Scientist: The target is an acyl carrier protein from Micromonosporaceae, possibly just one domain of it.

Target sequence: MSGQADRRAGTDIMARIHAVFDQRRPVGLDTNFFEAGLSSATLAEILTDLGQLGLTCTLIDLYRYPTVRQLTAATRPDSTPATSSPLPWLASG

Starting binder: SLKDVVKELYDFIKDYEKAIKKMPKGSPKAKRLKRMLKRFKKDWKELKKMLKKLEKEAKKKKKNN

Predicted structure:
């Protein structure tokens, strides 16, 4: 039942990304990876897993977008390139 | 490349420091971000050490050829 039947079309990729993180350490969609106790080694393994999903994210993307929700928004195929706002997650409350 | 990641993380850290300076001193959010900054600097130092080691190994390979 886990994630094969997406409840809403707009959240399918987010649920897949979330599962990659969550299987290693329980996190929410807005949990900061660096506060959740994920080591740099674990984050590197996660990048490999995300690449297997077809995502082209790099290590710096995890620093720039340190939650599942933010990373999902940044890794969509039509996402805007790097903007004048280098810390988008910092602006959100 | 690792060299690019090290540079990008350095720039990220500098932007992060600027953002913290704009916050009220001693606020809970500022304290949280300072803890994260410590982790980012540690990670950056580790990546920098790894880059230097790889560059030394690359020079040894060329010298040994």

All structures here are models, and every effect on binding is a prediction drawn from them, not a measurement.

Is F12H+D43L an upgrade over the starting binder?

Colleague: No, it's a large predicted downgrade. In the parent sequence, F12 rests against the target's Y63, R64 and L87, while D43 hydrogen-bonds to the target's S40 and Y63. Histidine is more polar than phenylalanine, and leucine's side chain cannot hydrogen-bond. Either could matter, but the mutant has no reliable docked model to inspect.

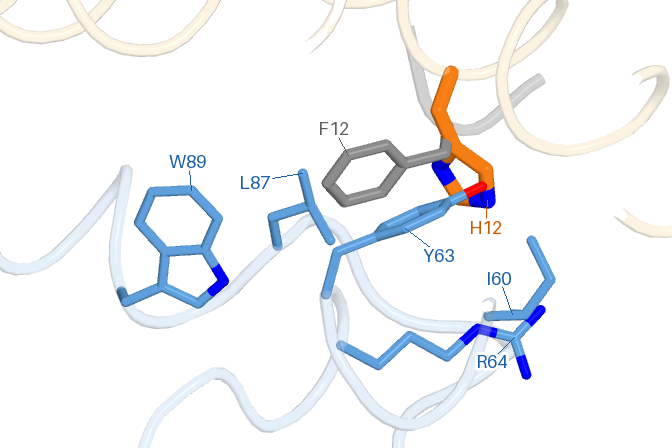
F12H beside target I60, Y63, R64, L87 and W89, with the old side chain gray, the new one orange and target residues blue. Throughout, dashed lines are the polar contacts of just the one model drawn; a bond that most other predictions lack is treated as absent in the text.

Scientist: Does L9I+F12H leave binding unchanged?

Colleague: No, predicted binding goes down. Both positions lie on the binder's first helix. I9 keeps leucine's contact with target I60, and H12 touches I60 and R64, but neither reaches Y63 as the old residues did. Uncovering that aromatic ring may be the cost.

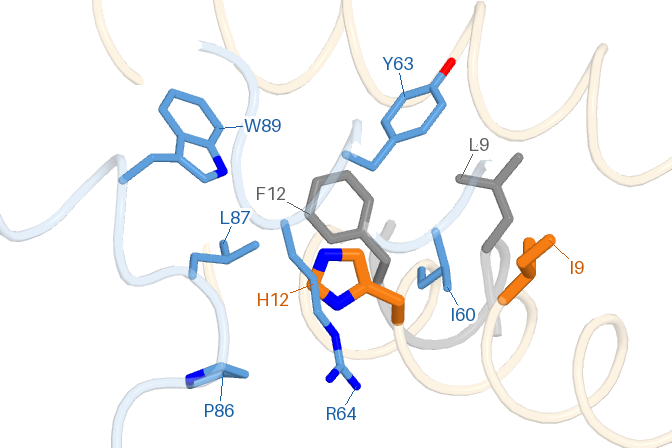
L9I+F12H near target I60, Y63, R64 and L87.

Scientist: Can I order R39Q+D43P without worrying about losing binding?

Colleague: No, predicted binding drops sharply. On the binder's second helix, R39 lies against target F34 and hydrogen-bonds to S40 and the L38 backbone. Glutamine has less reach, while proline gives up D43's hydrogen bonds and tends to disrupt helices. Those are only possible causes, since the mutant's placement is uncertain.

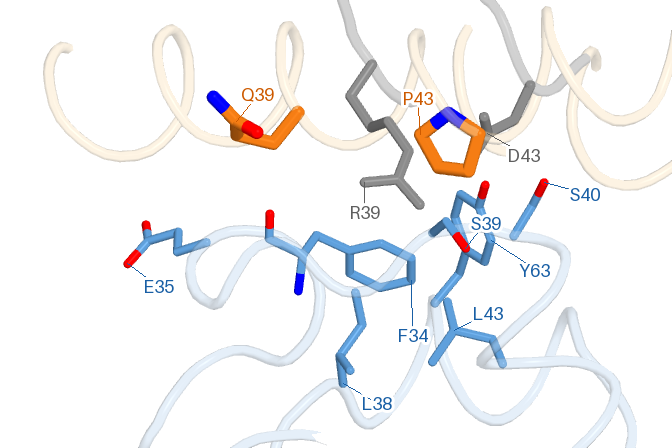
R39Q+D43P near target F34, L38, S40 and Y63.

Scientist: Would K29T+M36R improve on the parent sequence?

Colleague: No, it's predicted to be a sideways move. T29 loses the lysine's hydrogen bond to the backbone of target L90. R36 trades methionine's packing against target N32, E35 and W89 for a salt bridge with E35. The new charge pair may offset the losses.

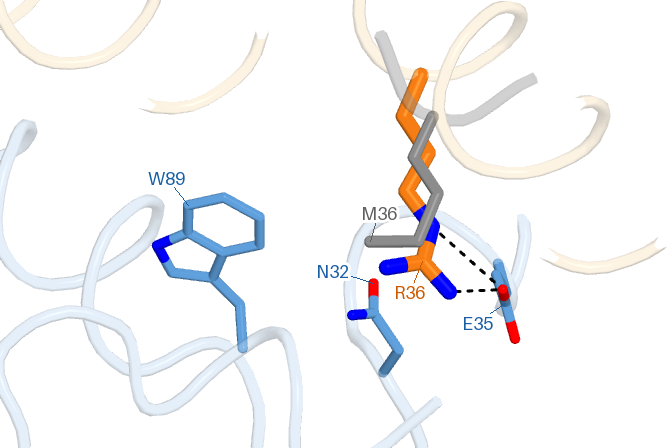
M36R beside target N32, E35 and W89.

Scientist: Does binding stay the same with L9Y+R32H?

Colleague: Yes, it's about unchanged in the prediction, though the binder shifts. Y9 leaves target Y63, keeps I60, and packs against L59 while hydrogen-bonding to its backbone. H32 loses the arginine's salt bridge to target E35. Gains at one site may compensate for losses at the other.

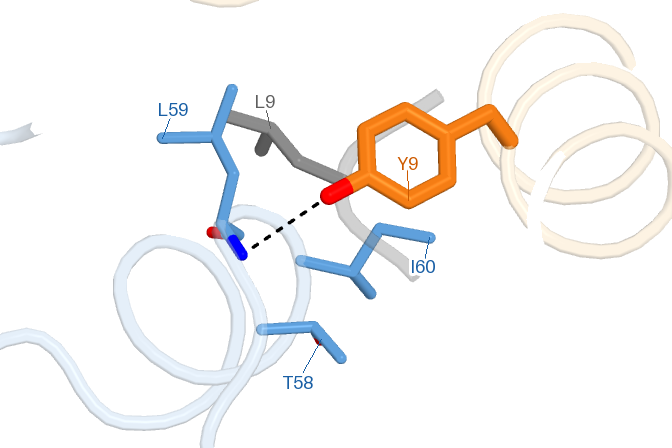
L9Y near target T58, L59 and I60, with the old binder overlaid on the new pose.

Scientist: Is Y16H+M36R safe to order?

Colleague: No, binding is expected to drop. Binder Y16 lies against L87 and W89 in the target's tail, and the smaller, more polar histidine makes no lasting contact. R36 again pairs with target E35, and binder D43 loses its hydrogen bond to S40. Since M36R was tolerated alongside K29T, I suspect Y16H.

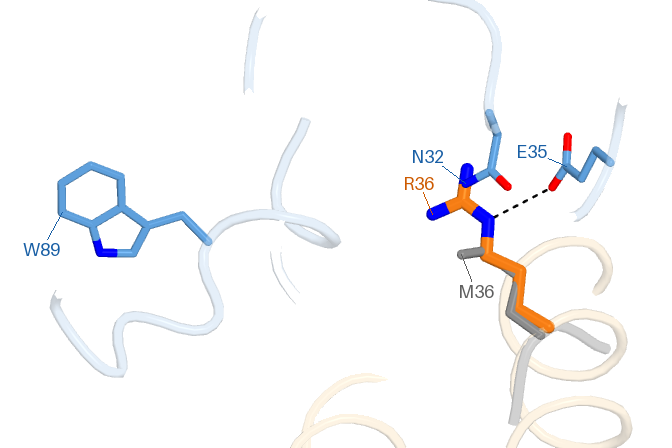
M36R with target N32, E35 and W89.

Scientist: Is M36L+F40Y an upgrade?

Colleague: Yes, it's a predicted upgrade, and it becomes the parent sequence. L36 keeps methionine's contact with target E35, gives up N32 and W89, and meets F34. Y40 packs against target F34 and Y63, as phenylalanine did. Leucine may suit the nonpolar F34 ring, and tyrosine adds a hydroxyl that can hydrogen-bond, but neither change can be credited separately.

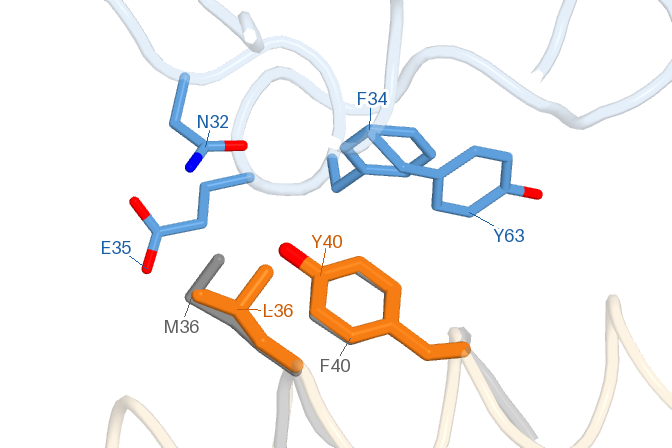
M36L+F40Y near target N32, F34, E35 and Y63, with the old binder overlaid on the new pose.

Scientist: Does F12W+R32Q leave binding where it is?

Colleague: No, predicted binding falls a long way. W12 keeps target Y63 and R64 and adds P86, and binder E8 gains a salt bridge to R64, but binder L9 loses I60. Q32 reduces the salt bridge with target E35 to a hydrogen bond. Excess bulk at 12 or lost charge at 32 could be responsible.

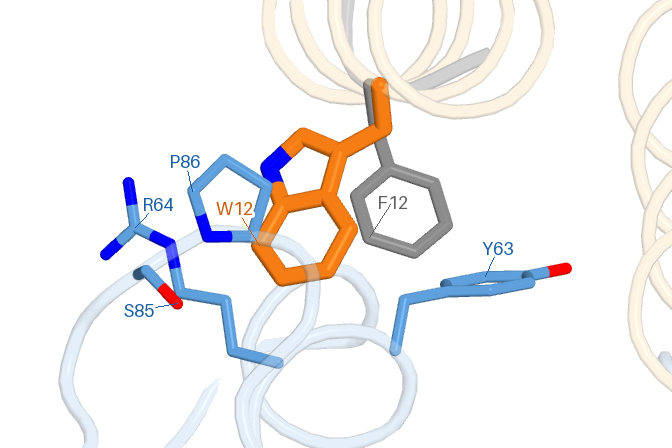
F12W near target Y63, R64, S85 and P86, with the old binder overlaid on the new pose.

Scientist: Can I order L9F+R32H without risking binding?

Colleague: No, expect a steep drop. F9 retains target I60 and Y63, yet binder V5 and L47 both lose target L59, perhaps displaced by the larger ring. H32 hydrogen-bonds to target E35 without the salt bridge. R32H was tolerated with L9Y in the starting binder, so its effect may depend on context.

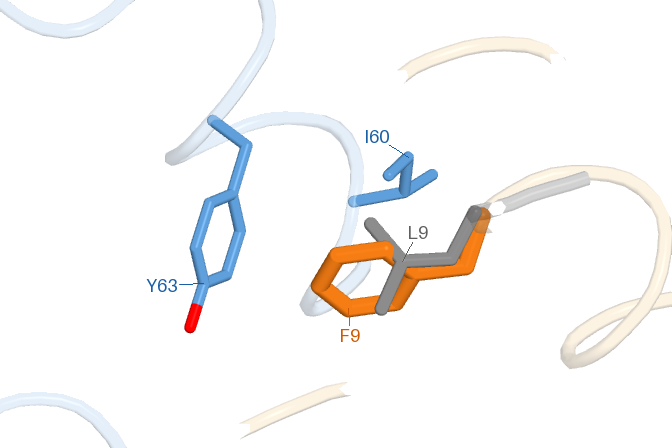
L9F beside target I60 and Y63, with the old binder overlaid on the new pose.

Scientist: Is V5L+R32N a step up?

Colleague: No, it's a predicted step down. L5 touches target L59 just as valine did, while the binder's new N32 only grazes target E35. A short, neutral side chain in place of a long, positive one seems the likelier cause.

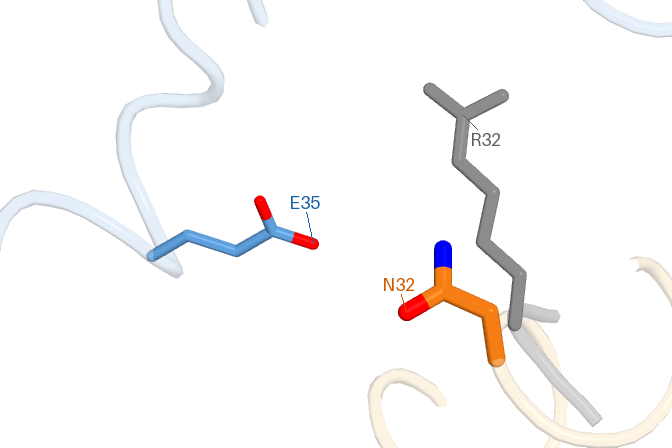
R32N beside target E35, with the old binder overlaid on the new pose.

Scientist: Is binding unchanged by E8D+F12L?

Colleague: No, predicted binding goes up substantially, making this the new parent sequence. D8 keeps target I60 and forms a salt bridge with R64, while L12 preserves the packing against Y63 and R64. Binder L36 loses E35, but binder D15, M23 and R32 gain target L87, L90 and W89, respectively. The smaller side chains may let the binder settle closer to the target's tail.

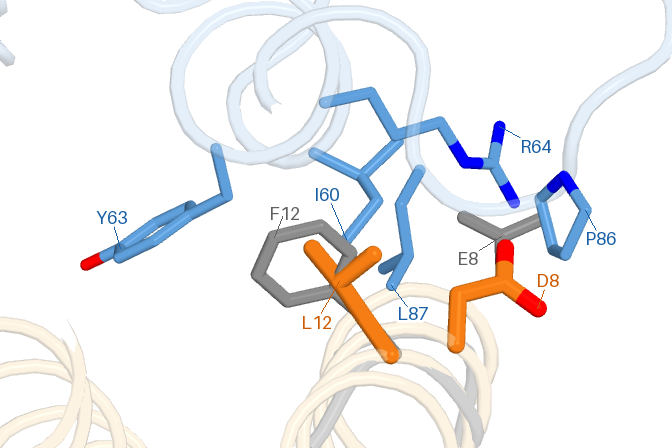
E8D+F12L near target I60, Y63, R64, P86 and L87, with the old binder overlaid on the new pose.

Scientist: Could I order L12F+K60I and keep the binding?

Colleague: No, the prediction is weaker binding. Binder position 60 makes no stable target contact either way. The restored F12 adds target L87 and W89, but binder D15 and Y16 lose L87, and D8's salt bridge to R64 disappears. The ring seems to gain contacts at its neighbors' expense.

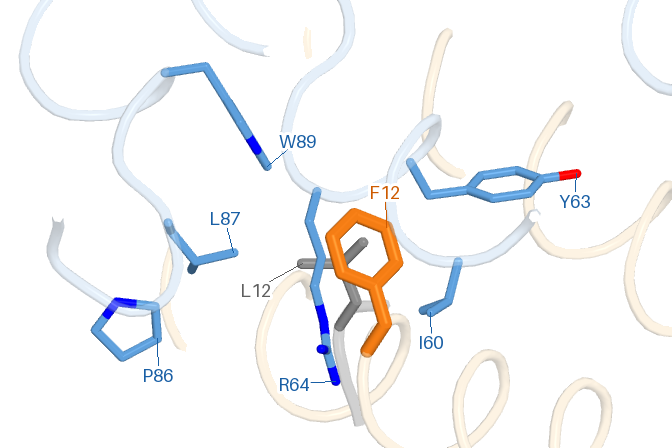
L12F among target Y63, R64, L87 and W89.

Scientist: Does V5R+D43H beat the parent sequence?

Colleague: No, it's a major downgrade in the model. R5 abandons valine's nonpolar contact with target L59. H43 keeps the hydrogen bond to target Y63 and adds packing against F34 and S40, but the binder's D8, D15 and M23 lose their links to R64, L87 and L90. A charged residue probably suits L59 poorly, though histidine may share the blame.

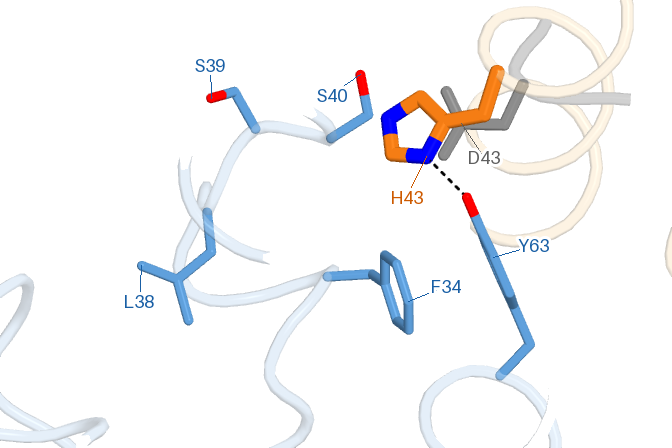
D43H near target F34, S40 and Y63.

Scientist: Does L12F+K48R leave binding as it is?

Colleague: No, computed binding goes down. Neither lysine nor arginine at binder position 48 engages the target steadily. F12 touches target Y63 and R64 as leucine does, but binder D15 again loses L87, and Y40 loses a hydrogen bond to the Y63 backbone. This strengthens the inference that leucine fits better at 12.

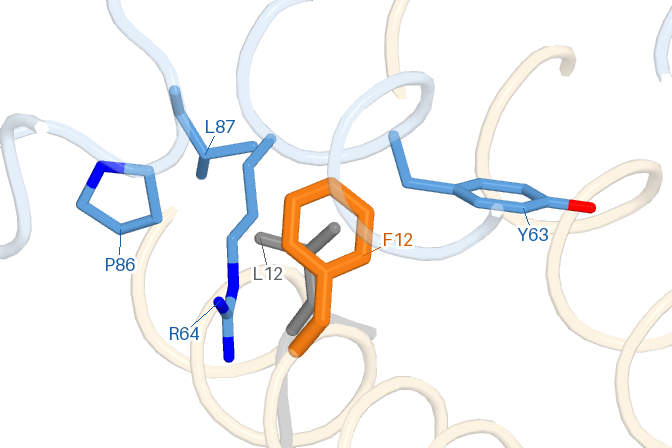
L12F beside target Y63, R64, P86 and L87.

Scientist: Can I order K25P+D43H with binding intact?

Colleague: No, the model says binding likely drops. Position 25, in the binder's loop, has no regular target contact before or after. H43 again adds target F34 and S40, and hydrogen bonds appear elsewhere, but binder D15, M23 and R32 lose L87, L90 and W89. The bulkier histidine may loosen the hold on the tail, or proline may alter the loop.

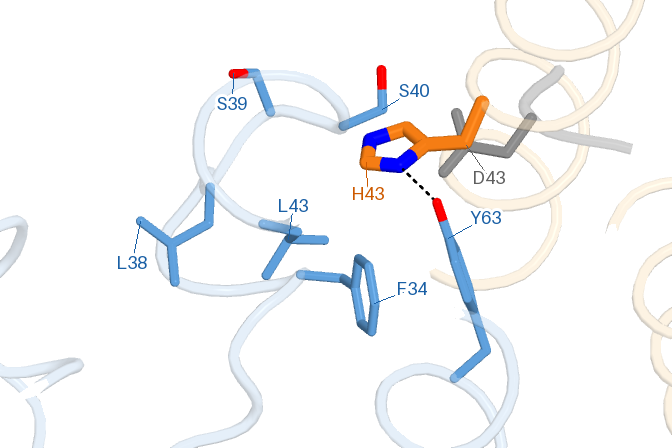
D43H with target F34, L38, S40 and Y63.

Scientist: Would L12F+R39I be an upgrade?

Colleague: No, it's a predicted downgrade. I39 still touches target F34 but cannot make arginine's hydrogen bond to the L38 backbone. F12 adds target L87, while binder D15 and M23 lose the tail and D8 loses R64. The other L12F mutants also fall behind, so the effect of R39I is unclear.

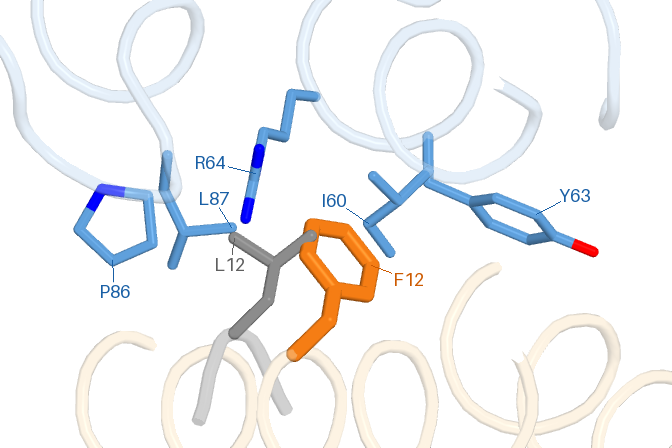
L12F near target I60, Y63, R64 and L87.

Scientist: Does binding hold steady with M23T+R32Q?

Colleague: No, predicted binding declines steeply. In the binder's loop, the shorter T23 loses methionine's contact with target L90. Q32 hydrogen-bonds to target E35 but forfeits the salt bridge and the packing against W89. Both changes remove contact with the tail, which may explain the size of the loss.

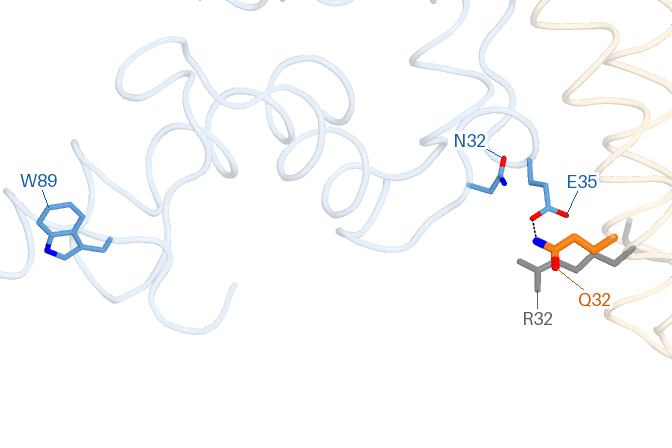
R32Q beside target N32, E35 and W89.

Scientist: Can I order L12R+R32F without worry?

Colleague: No, a large loss of binding is predicted. R12 would put a positive charge where leucine meets target Y63 and the positive R64, and F32 removes the charge paired with target E35. That reasoning rests on the parent sequence, because the mutant yields no dependable binding arrangement.

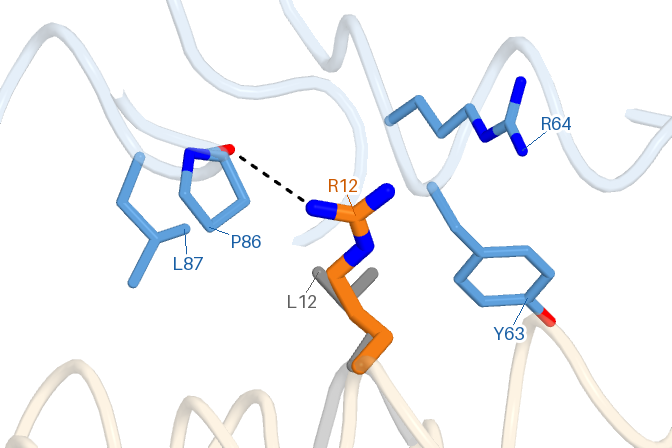
L12R near target Y63, R64, P86 and L87.

Scientist: Is Y16Q+D43H an improvement?

Colleague: No, it's predicted to bind less well. Q16 touches target L90 instead of L87 and W89. H43 keeps Y63 and adds target F34, S39 and S40, while binder M23 and R32 lose L90 and W89. As in the other D43H mutants, extra contact around S40 comes with lost contacts on the tail.

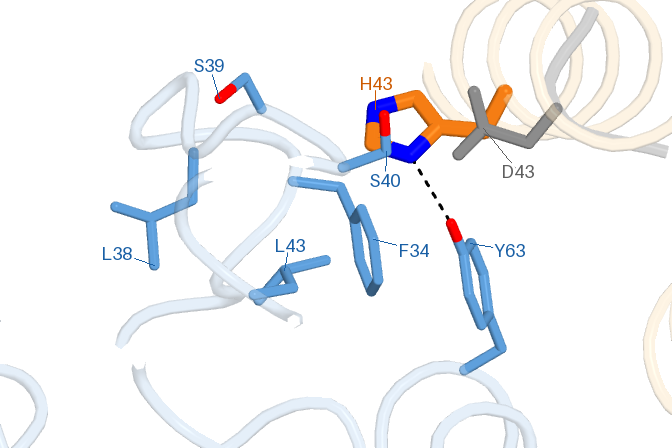
D43H among target F34, S39, S40 and Y63.

Scientist: Which design comes out best overall?

Colleague: The one carrying E8D+F12L+M36L+F40Y. It is predicted to bind far better than the starting binder, and its interface is modeled with confidence.

Final binder: SLKDVVKDLYDLIKDYEKAIKKMPKGSPKAKRLKRLLKRYKKDWKELKKMLKKLEKEAKKKKKNN

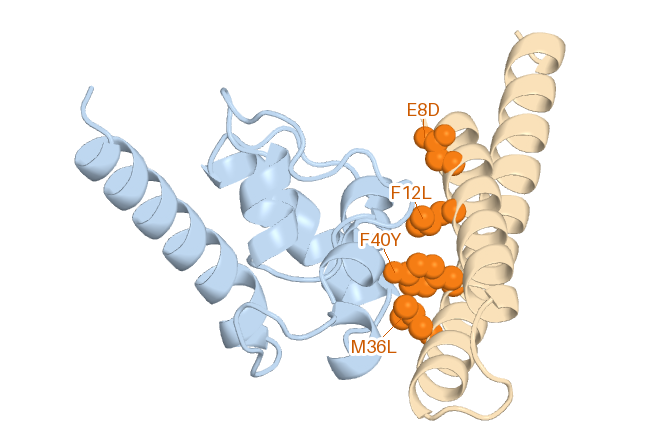
The whole final complex, with the target pale blue, the binder pale orange and side chains that differ from the start as orange spheres.

Scientist: What does this target want from a binder?

Colleague: The predictions favor modestly sized nonpolar residues along the target's L59, I60 and Y63, supplied by binder V5, L9, L12 and L47. They also favor binder L36 and the aromatic Y40 against target F34, with Y40 reaching Y63 too. The target's tail, from P86 to L90, is covered by binder D15, the aromatic Y16 and the nonpolar M23 and L33.

For polar contacts, they favor an acidic D8 facing target R64, a long, positive R32 facing E35, R39 hydrogen-bonding to the L38 backbone, and a small D43 hydrogen-bonding to Y63.

On the binder, they argue against rings or positive charge at 12, arginine at 5, smaller polar residues at 16 and replacing D43. Replacing R32 is risky, being tolerated only alongside L9Y. Because the changes come in pairs, these preferences are inferences, and the models repeatedly suggest that a side chain's extra contacts are of little use if its neighbors lose theirs.